# A nanobody against a death-on-curing toxin from Meiothermus

The surface covered by this nanobody was largely helical, with hydrophobic side chains set among charged ones. The target's N-terminal segment bordered it, as did a loop following one of the helices. The target was a death-on-curing family toxin from a type II toxin-antitoxin system of Meiothermus sp., possibly one domain of the full protein. Every binding outcome here was inferred from predicted structures, and nothing was measured.

Target: MPSPNSKEKYWYRYRGYQYPTVAYVEILHEAVIKEAGGLPGIKDQGLLDSAMHAPVRAVGGEDLYPTFFAKVAALGYFIARNHPFADGNKRTSFAVMADVLEKNGYYLQWEVSTATLIMPLLAAGHLEISGLRFALLHGCDLDTADDSL

Starting nanobody (VHH, 124 residues): QVQLVESGGGLVQPGGSLRLSCAASGFIYGAFILGWFRQDPGKEREFVAALSWYDGSTAYADSVKGRFTISRDNAKNTLYLQMNNPKPEDTAVYYCARKLWLDDGLGAEYFRYWGQGTQVTVSS

The two are predicted to dock like this:
Amino acid sequence: MPSPNSKEKYWYRYRGYQYPTVAYVEILHEAVIKEAGGLPGIKDQGLLDSAMHAPVRAVGGEDLYPTFFAKVAALGYFIARNHPFADGNKRTSFAVMADVLEKNGYYLQWEVSTATLIMPLLAAGHLEISGLRFALLHGCDLDTADDSL
Amino acid sequence: QVQLVESGGGLVQPGGSLRLSCAASGFIYGAFILGWFRQDPGKEREFVAALSWYDGSTAYADSVKGRFTISRDNAKNTLYLQMNNPKPEDTAVYYCARKLWLDDGLGAEYFRYWGQGTQVTVSS
């Protein structure tokens, strides 16, 4: 059952939203491997740390990914593209985006078949962060032209 | 999209048995908990049992321990509640619900996805 002793071990707050820690995504990856198969473990810790830092990355005092959905897209993008895990990078990318959205009160309404079309495009470099943000907004039934999200 | 569909409710006699099912679809990957709640008219939903999809651990309300068993079928993405020796006070609408695994307790306020419910009536 849930571990009540480390509330902030798995989630942190930044600019009004909650984002996952490295510890959270490691457990999520383990669950993905248990369900779908593949090699367990982290292939490159630096790439994982870099991907998980995306929501708070700033240049000159300005967030590199300025909106919530851009930050979620960046998280998913870097996990899928940089392959920090031995296996399951696409599935972990999808799962982390869905969980971050759910934690913050959004439903990602993609069917599994939709995810199986989008995630390979993302991993192959054919879908960029801005396109992924668009797809996430659409998948949550939100106005894709809303620049504040 | 996450969908939860309960089935298996109905009329059961005291001392009999009934098995409820909850078919989960959509985002069934990851570290989450599925649970059963029940509700009498005019009352709040009451926790019955929960099962972690991540590690298989379970929790039960004291009122059902030793009588009800929660279980799953990973291949079918289906949660079960085996109700043995039901009592008239177990009469309620039973709901399947889902929450993220980490950080929070098992109160109804932590469960984000809910089924439509299935009625269980235990005859007197």

Numbering runs sequentially along each chain rather than by an antibody scheme. A script chose the mutations, all in the binder, and each variant was compared with the parent sequence, meaning the best design up to that point.

## The CDRs and the loop around target Y107

The first variant combined Y to E at position 29 in CDR1 with S to I at position 52 in CDR2, and was predicted to bind more weakly. Binder Y29 had rested against target E35, while binder S52 only grazed target M1. The variant could not be placed reliably. A glutamate beside target E35 may have been repelled, though the isoleucine could also have contributed.

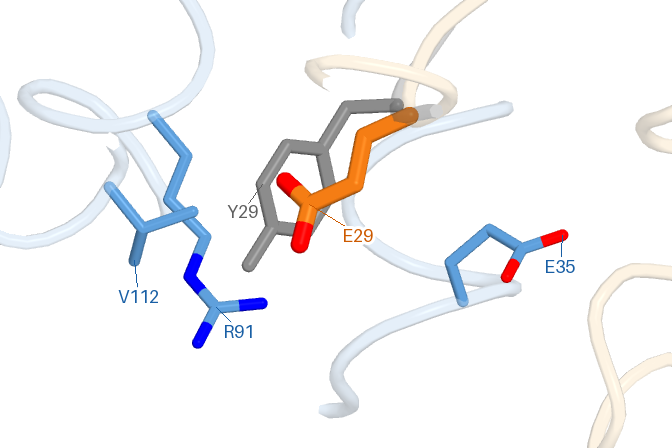
Y to E at position 29, with the old side chain in gray, the new one in orange, and target E35, R91 and V112 in blue. The close-ups each come from a single predicted structure, whose polar contacts are dashed; a bond that most other predictions lack is treated as absent in the text.

Y to F at position 113 in CDR3 left predicted binding about the same. Either ring lay against target E102 and Y107, suggesting that the hydroxyl mattered little. Binder V2 also reached target Y107, without evident benefit, and the parent sequence stayed.

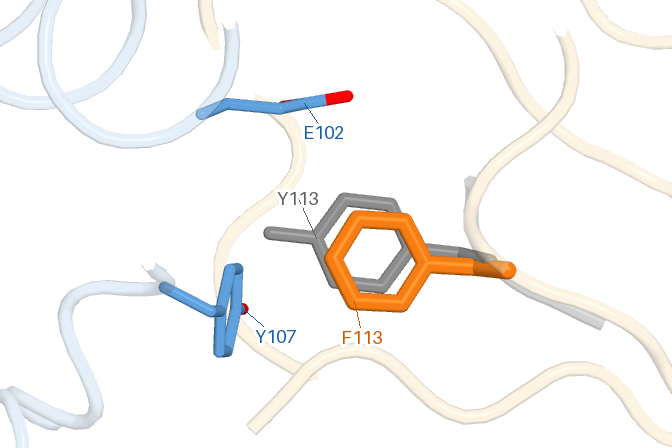
Y to F at position 113, beside target E102 and Y107.

With R to F at position 112, also in CDR3, the nanobody was predicted to bind much more tightly. The arginine had touched target E102 and G105 without forming a salt bridge. Phenylalanine kept those contacts, extended them to target Y106 and Y107, and hydrogen bonded through its backbone to Y107. A flat, nonpolar ring probably fitted this loop better than a flexible charged chain. This became the parent sequence.

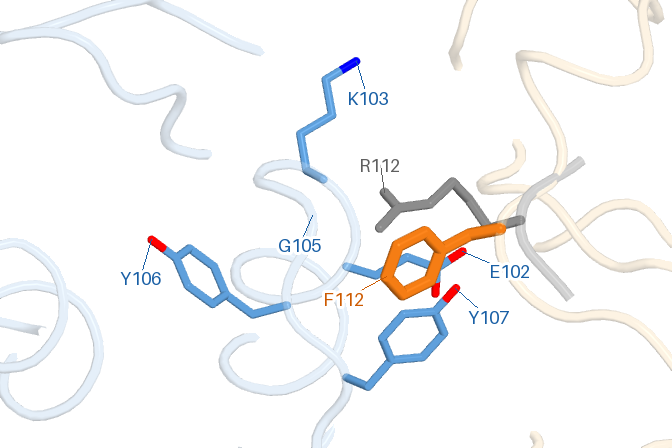
R to F at position 112, with target E102, K103, G105, Y106 and Y107.

## CDR2 and CDR3

Pairing S to V at position 52 in CDR2 with L to W at position 102 in CDR3 gave weaker predicted binding. Neither residue at binder position 52 held a consistent contact. The leucine had sat against target Y10 and Y24, whereas tryptophan met Y10 and I27, and binder Y54 additionally reached target K34. The large ring may have fitted poorly, but its effect was not isolated.

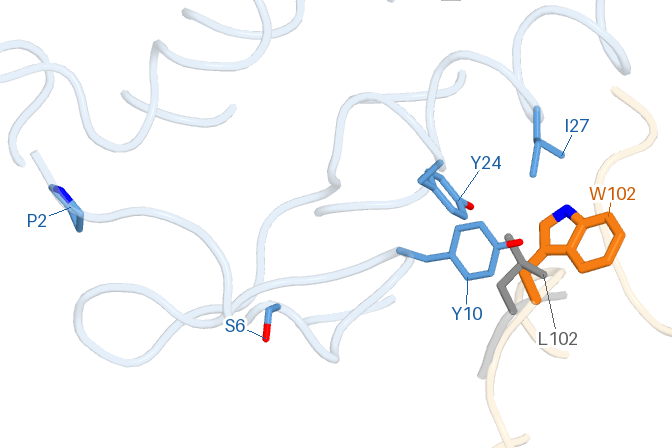
L to W at position 102, among target P2, S6, Y10, Y24 and I27.

A variant carrying S to R at position 52 and F to D at position 112 was predicted to bind far more weakly. No dependable binding position emerged. Aspartate removed the ring that had covered target G105 to Y107 and put a negative charge where it could meet target E102. That was a plausible cause, although the bulky arginine in CDR2 may have added to it.

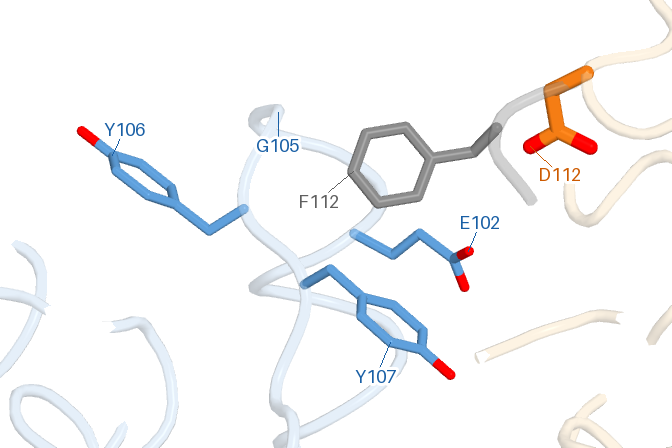
F to D at position 112, with target E102, G105, Y106 and Y107.

Two CDR3 mutations, L to E at position 102 and F to Y at position 112, together produced much weaker predicted binding. Glutamate traded target Y10 and Y24 for a hydrogen bond to W11 and a salt bridge with K103. Tyrosine retained only target E102, losing the loop contacts and the backbone hydrogen bond. Binder W101 gained target Y10, while binder Y54 left target A31. The new polar bonds apparently did not make up for the lost packing.

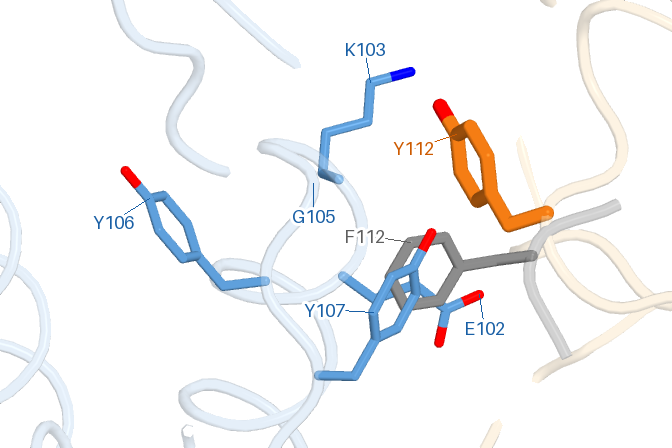
F to Y at position 112, near target E102, K103, G105, Y106 and Y107.

## CDR1 and the target helices

In CDR1, A to V at position 31 plus I to D at position 33 was predicted to bind far more weakly. Binder A31 had only brushed target L28 and A31, and binder I33 had no persistent contact in the parent sequence. The variant's placement was uncertain, and the old contacts explained little. Crowding by valine or a charge disturbing the loop were both possible.

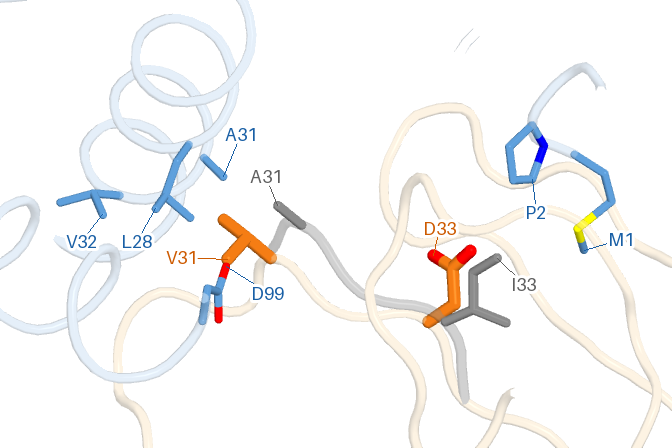
A to V at position 31 and I to D at position 33, laid onto the earlier design's pose, with target M1, P2, L28, A31, V32 and D99.

Predicted binding also became much weaker with I to H at position 28 in CDR1 and F to I at position 112 in CDR3. The binder shifted on the target. Its I28 had skimmed target E35, but histidine reached target F94, A98, Y107 and L108 and hydrogen bonded to the L108 backbone. The backbones of binder G26 and G30 bonded to target Y107 and E35, respectively. Meanwhile, binder I112 kept only target E102, framework residue Q1 lost target Q109 and W110, and binder Y54 lost target I27. The new CDR1 contacts seemed to come at the expense of established ones.

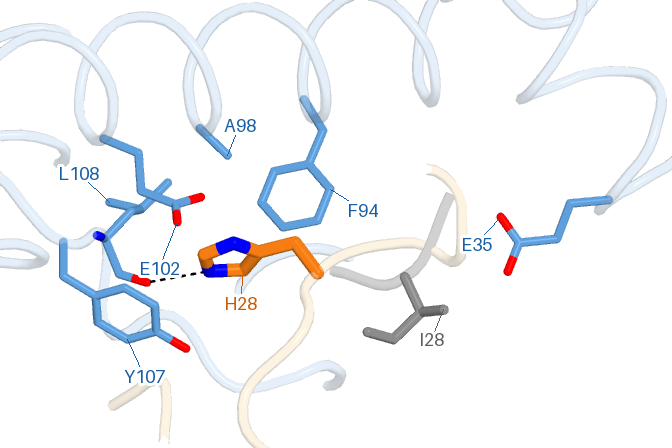
I to H at position 28, with target E35, F94, A98, E102, Y107 and L108.

The variant with Y to H at position 29 in CDR1 and Y to M at position 54 in CDR2 was predicted to bind about as tightly as the parent sequence. Binder Y29 had by then been lying against target A95. Histidine added target L28, A31 and V32 and a hydrogen bond to D99. Methionine kept target I27 but gave up A31 and the tyrosine's hydrogen bond to E30. Binder I28, W101 and L102 also picked up target A95, Y10 and W11, respectively. Gains and losses may have cancelled, and neither mutation was kept.

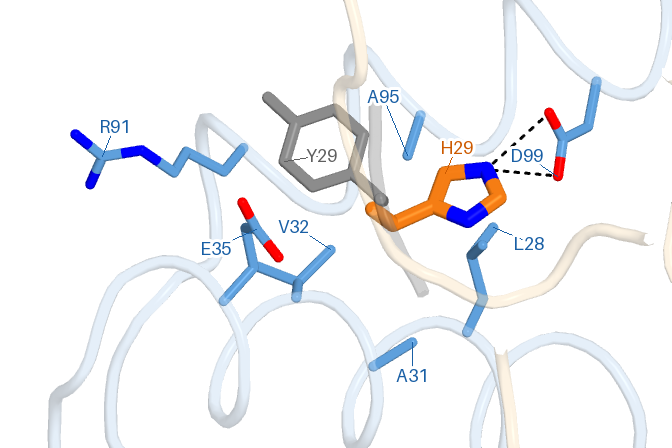
Y to H at position 29, among target L28, A31, V32, E35, R91, A95 and D99.

## Around target Y10, I27 and E102

On its own, L to I at position 102 in CDR3 was predicted to bind more weakly. Isoleucine stayed against target Y24 but lost Y10. Since the two side chains are isomers, shape probably mattered more than hydrophobicity, with branching next to the backbone perhaps awkward in this loop.

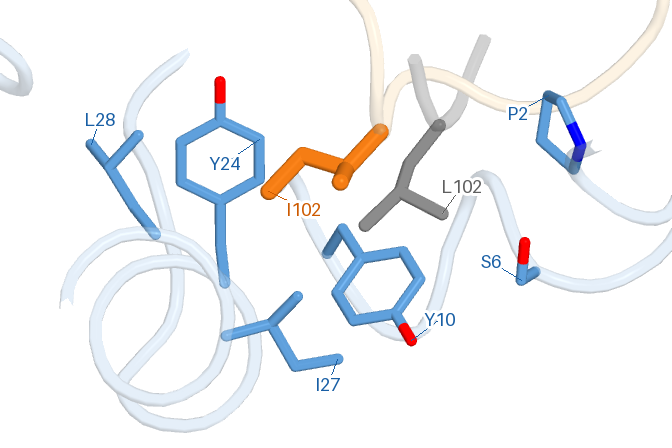
L to I at position 102, with target P2, S6, Y10, Y24, I27 and L28.

Combining Y to F at position 54 in CDR2 with F to N at position 112 in CDR3 led to far weaker predicted binding. Binder F54 still lay along target I27, E30 and A31 and made a backbone hydrogen bond to K34, but lost the hydrogen bond to E30. Binder N112 bonded to target E102 and touched Y107, yet lost G105, Y106 and the backbone bond to Y107. The backbone link between binder Q1 and target W110 disappeared too. Losing the ring at position 112 was the likelier cause, since an earlier variant had replaced binder Y54 without a net cost.

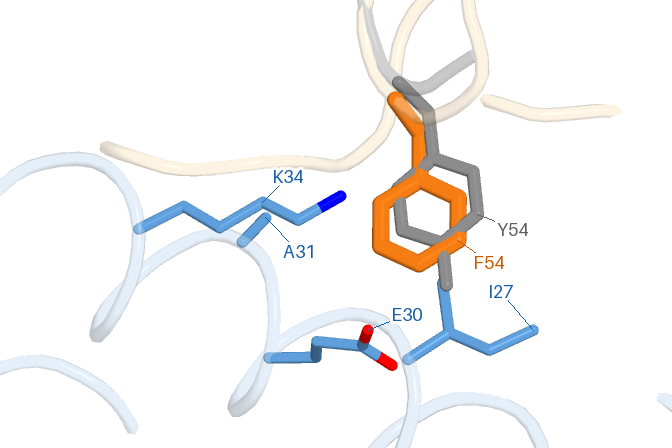
Y to F at position 54, beside target I27, E30, A31 and K34.

R to Y at position 98 with L to F at position 102, both in CDR3, was predicted to bind much more weakly. Binder R98 had formed salt bridges with target D99 and E102, which a neutral tyrosine could not reproduce. Phenylalanine also brought more bulk to the site beside target Y10 and Y24. Either could have mattered, and no reliable complex was available to inspect.

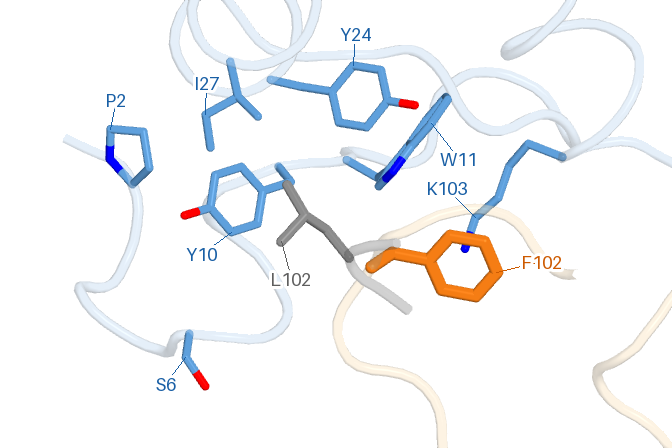
L to F at position 102, with target P2, S6, Y10, W11, Y24, I27 and K103.

The single CDR3 mutation L to D at position 100 gave far weaker predicted binding. Leucine had nestled among target W11, D99, E102 and K103, and without it the model found no convincing placement. Although mostly charged, those neighbors offered an aromatic ring and aliphatic stems to lean on. Aspartate probably lost that packing while being repelled by the acidic residues.

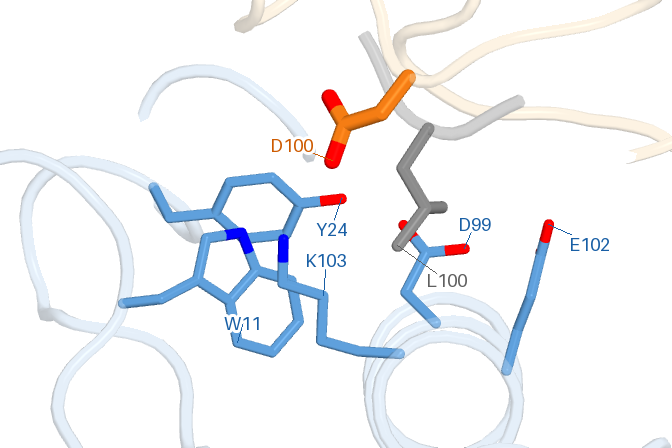
L to D at position 100, among target W11, Y24, D99, E102 and K103.

## CDR1 and the middle of CDR3

After G to M at position 30 in CDR1, the nanobody was predicted to bind much more weakly. Glycine had made only glancing contact with target A31 and E35, and the variant's position on the target was unresolved. There may have been no room for methionine, or the loop may have needed backbone angles that favor glycine.

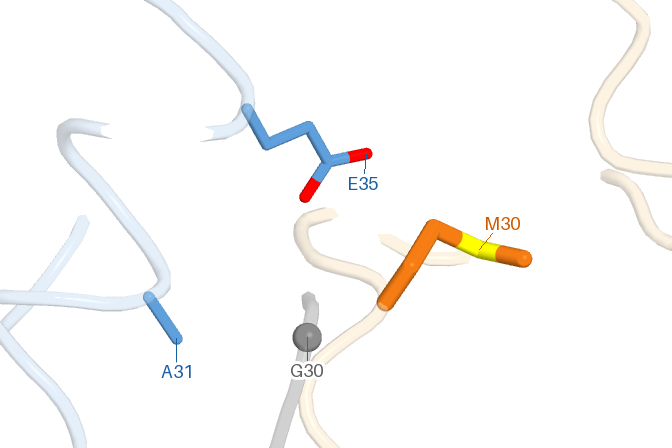
G to M at position 30, next to target A31 and E35.

I to L at position 33 in CDR1, together with L to G at position 102 in CDR3, was predicted to bind more tightly. Binder L33 reached target M1, where isoleucine had held no stable contact. Glycine gave up the leucine's packing against target Y10 and Y24, only brushing P2, Y10 and W11. Its neighbors gained, however: binder W101 made a backbone hydrogen bond to target W11, and binder D103 met target K9. Binder A31 also reached target Y24. Glycine may have let CDR3 settle against the N-terminal segment, though neither mutation was tested alone. Both entered the parent sequence.

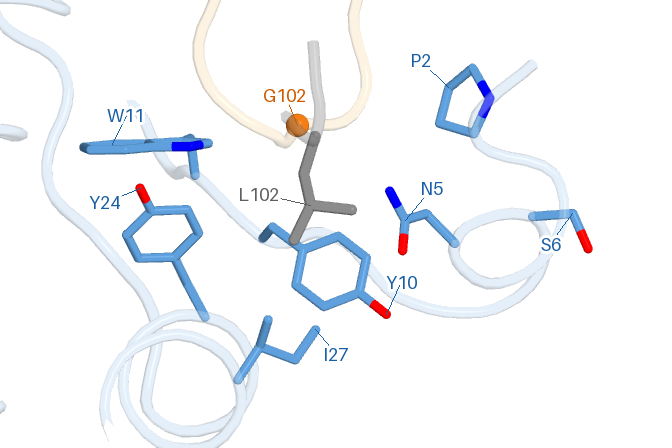
L to G at position 102, with target P2, N5, S6, Y10, W11, Y24 and I27.

Tighter binding was also predicted for Y to S at position 29 in CDR1 with W to F at position 101 in CDR3. Binder Y29 had been covering target V32, F94 and A95. Serine sat against target A31 and V32, and binder I28 took over F94 and A95. Binder F101 preserved the tryptophan's contacts with target Y10 and I27 and its backbone bond to W11. Binder R98 regained a salt bridge with target D99, while binder F27 left target F94 and binder A31 left target Y24. The smaller side chains may have allowed a closer fit, but their contributions could not be separated. Both were carried forward.

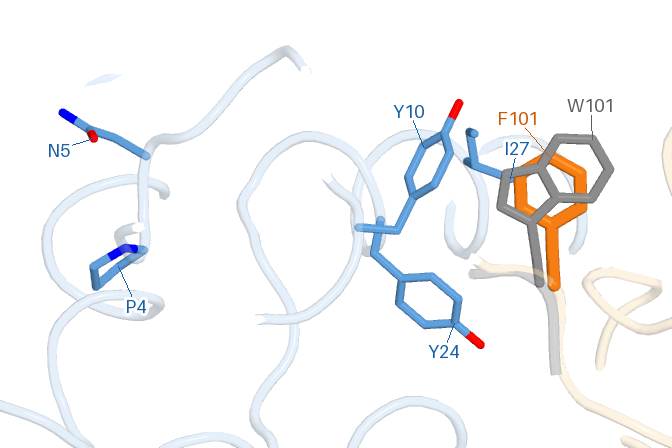
W to F at position 101, with target P4, N5, Y10, Y24 and I27.

## The interface as a whole

The best design carried S29, L33, F101, G102 and F112 in place of the starting residues. Its modelled interface was confident, and it was predicted to bind far more tightly than the starting nanobody.

Final sequence: QVQLVESGGGLVQPGGSLRLSCAASGFISGAFLLGWFRQDPGKEREFVAALSWYDGSTAYADSVKGRFTISRDNAKNTLYLQMNNPKPEDTAVYYCARKLFGDDGLGAEYFFYWGQGTQVTVSS

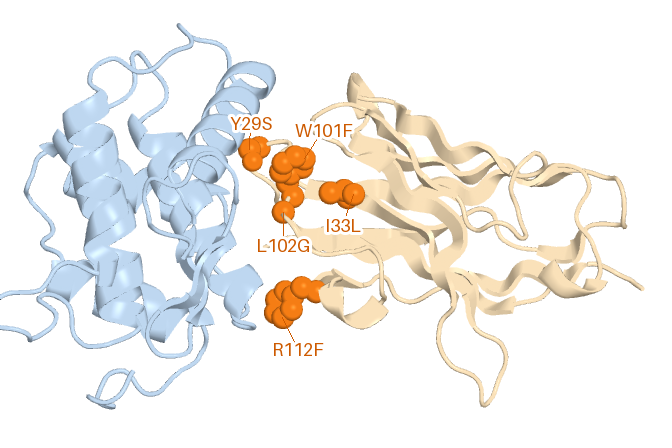
The final complex, with the target in pale blue, the binder in pale orange, and side chains that differ from the start as orange spheres.

The predictions most clearly favored phenylalanine at binder position 112, against target E102 and G105 to Y107, and a hydrophobic leucine at position 100, beside target W11. Binder position 113 accepted either Y or F. Aromatic F101 covered target Y10 and I27, with its backbone bonded to W11. Charged contacts were complementary, with binder R98 facing target D99 and E102 and binder D104 facing target K103. Binder Q1 held target Q109 and W110, binder Y54 met target I27 and E30, and binder I28 covered target F94 and A95, although none of these was tested alone.

The predictions also favored keeping glycine at binder position 30. Serine at 29 and glycine at 102 looked useful, but only as parts of paired mutations. They argued against aspartate at 100, methionine at 30 and isoleucine at 102. With less certainty, because other mutations came along, they also disfavored large rings at 102, replacing R98, and exchanging F112 for D, N, I or even Y.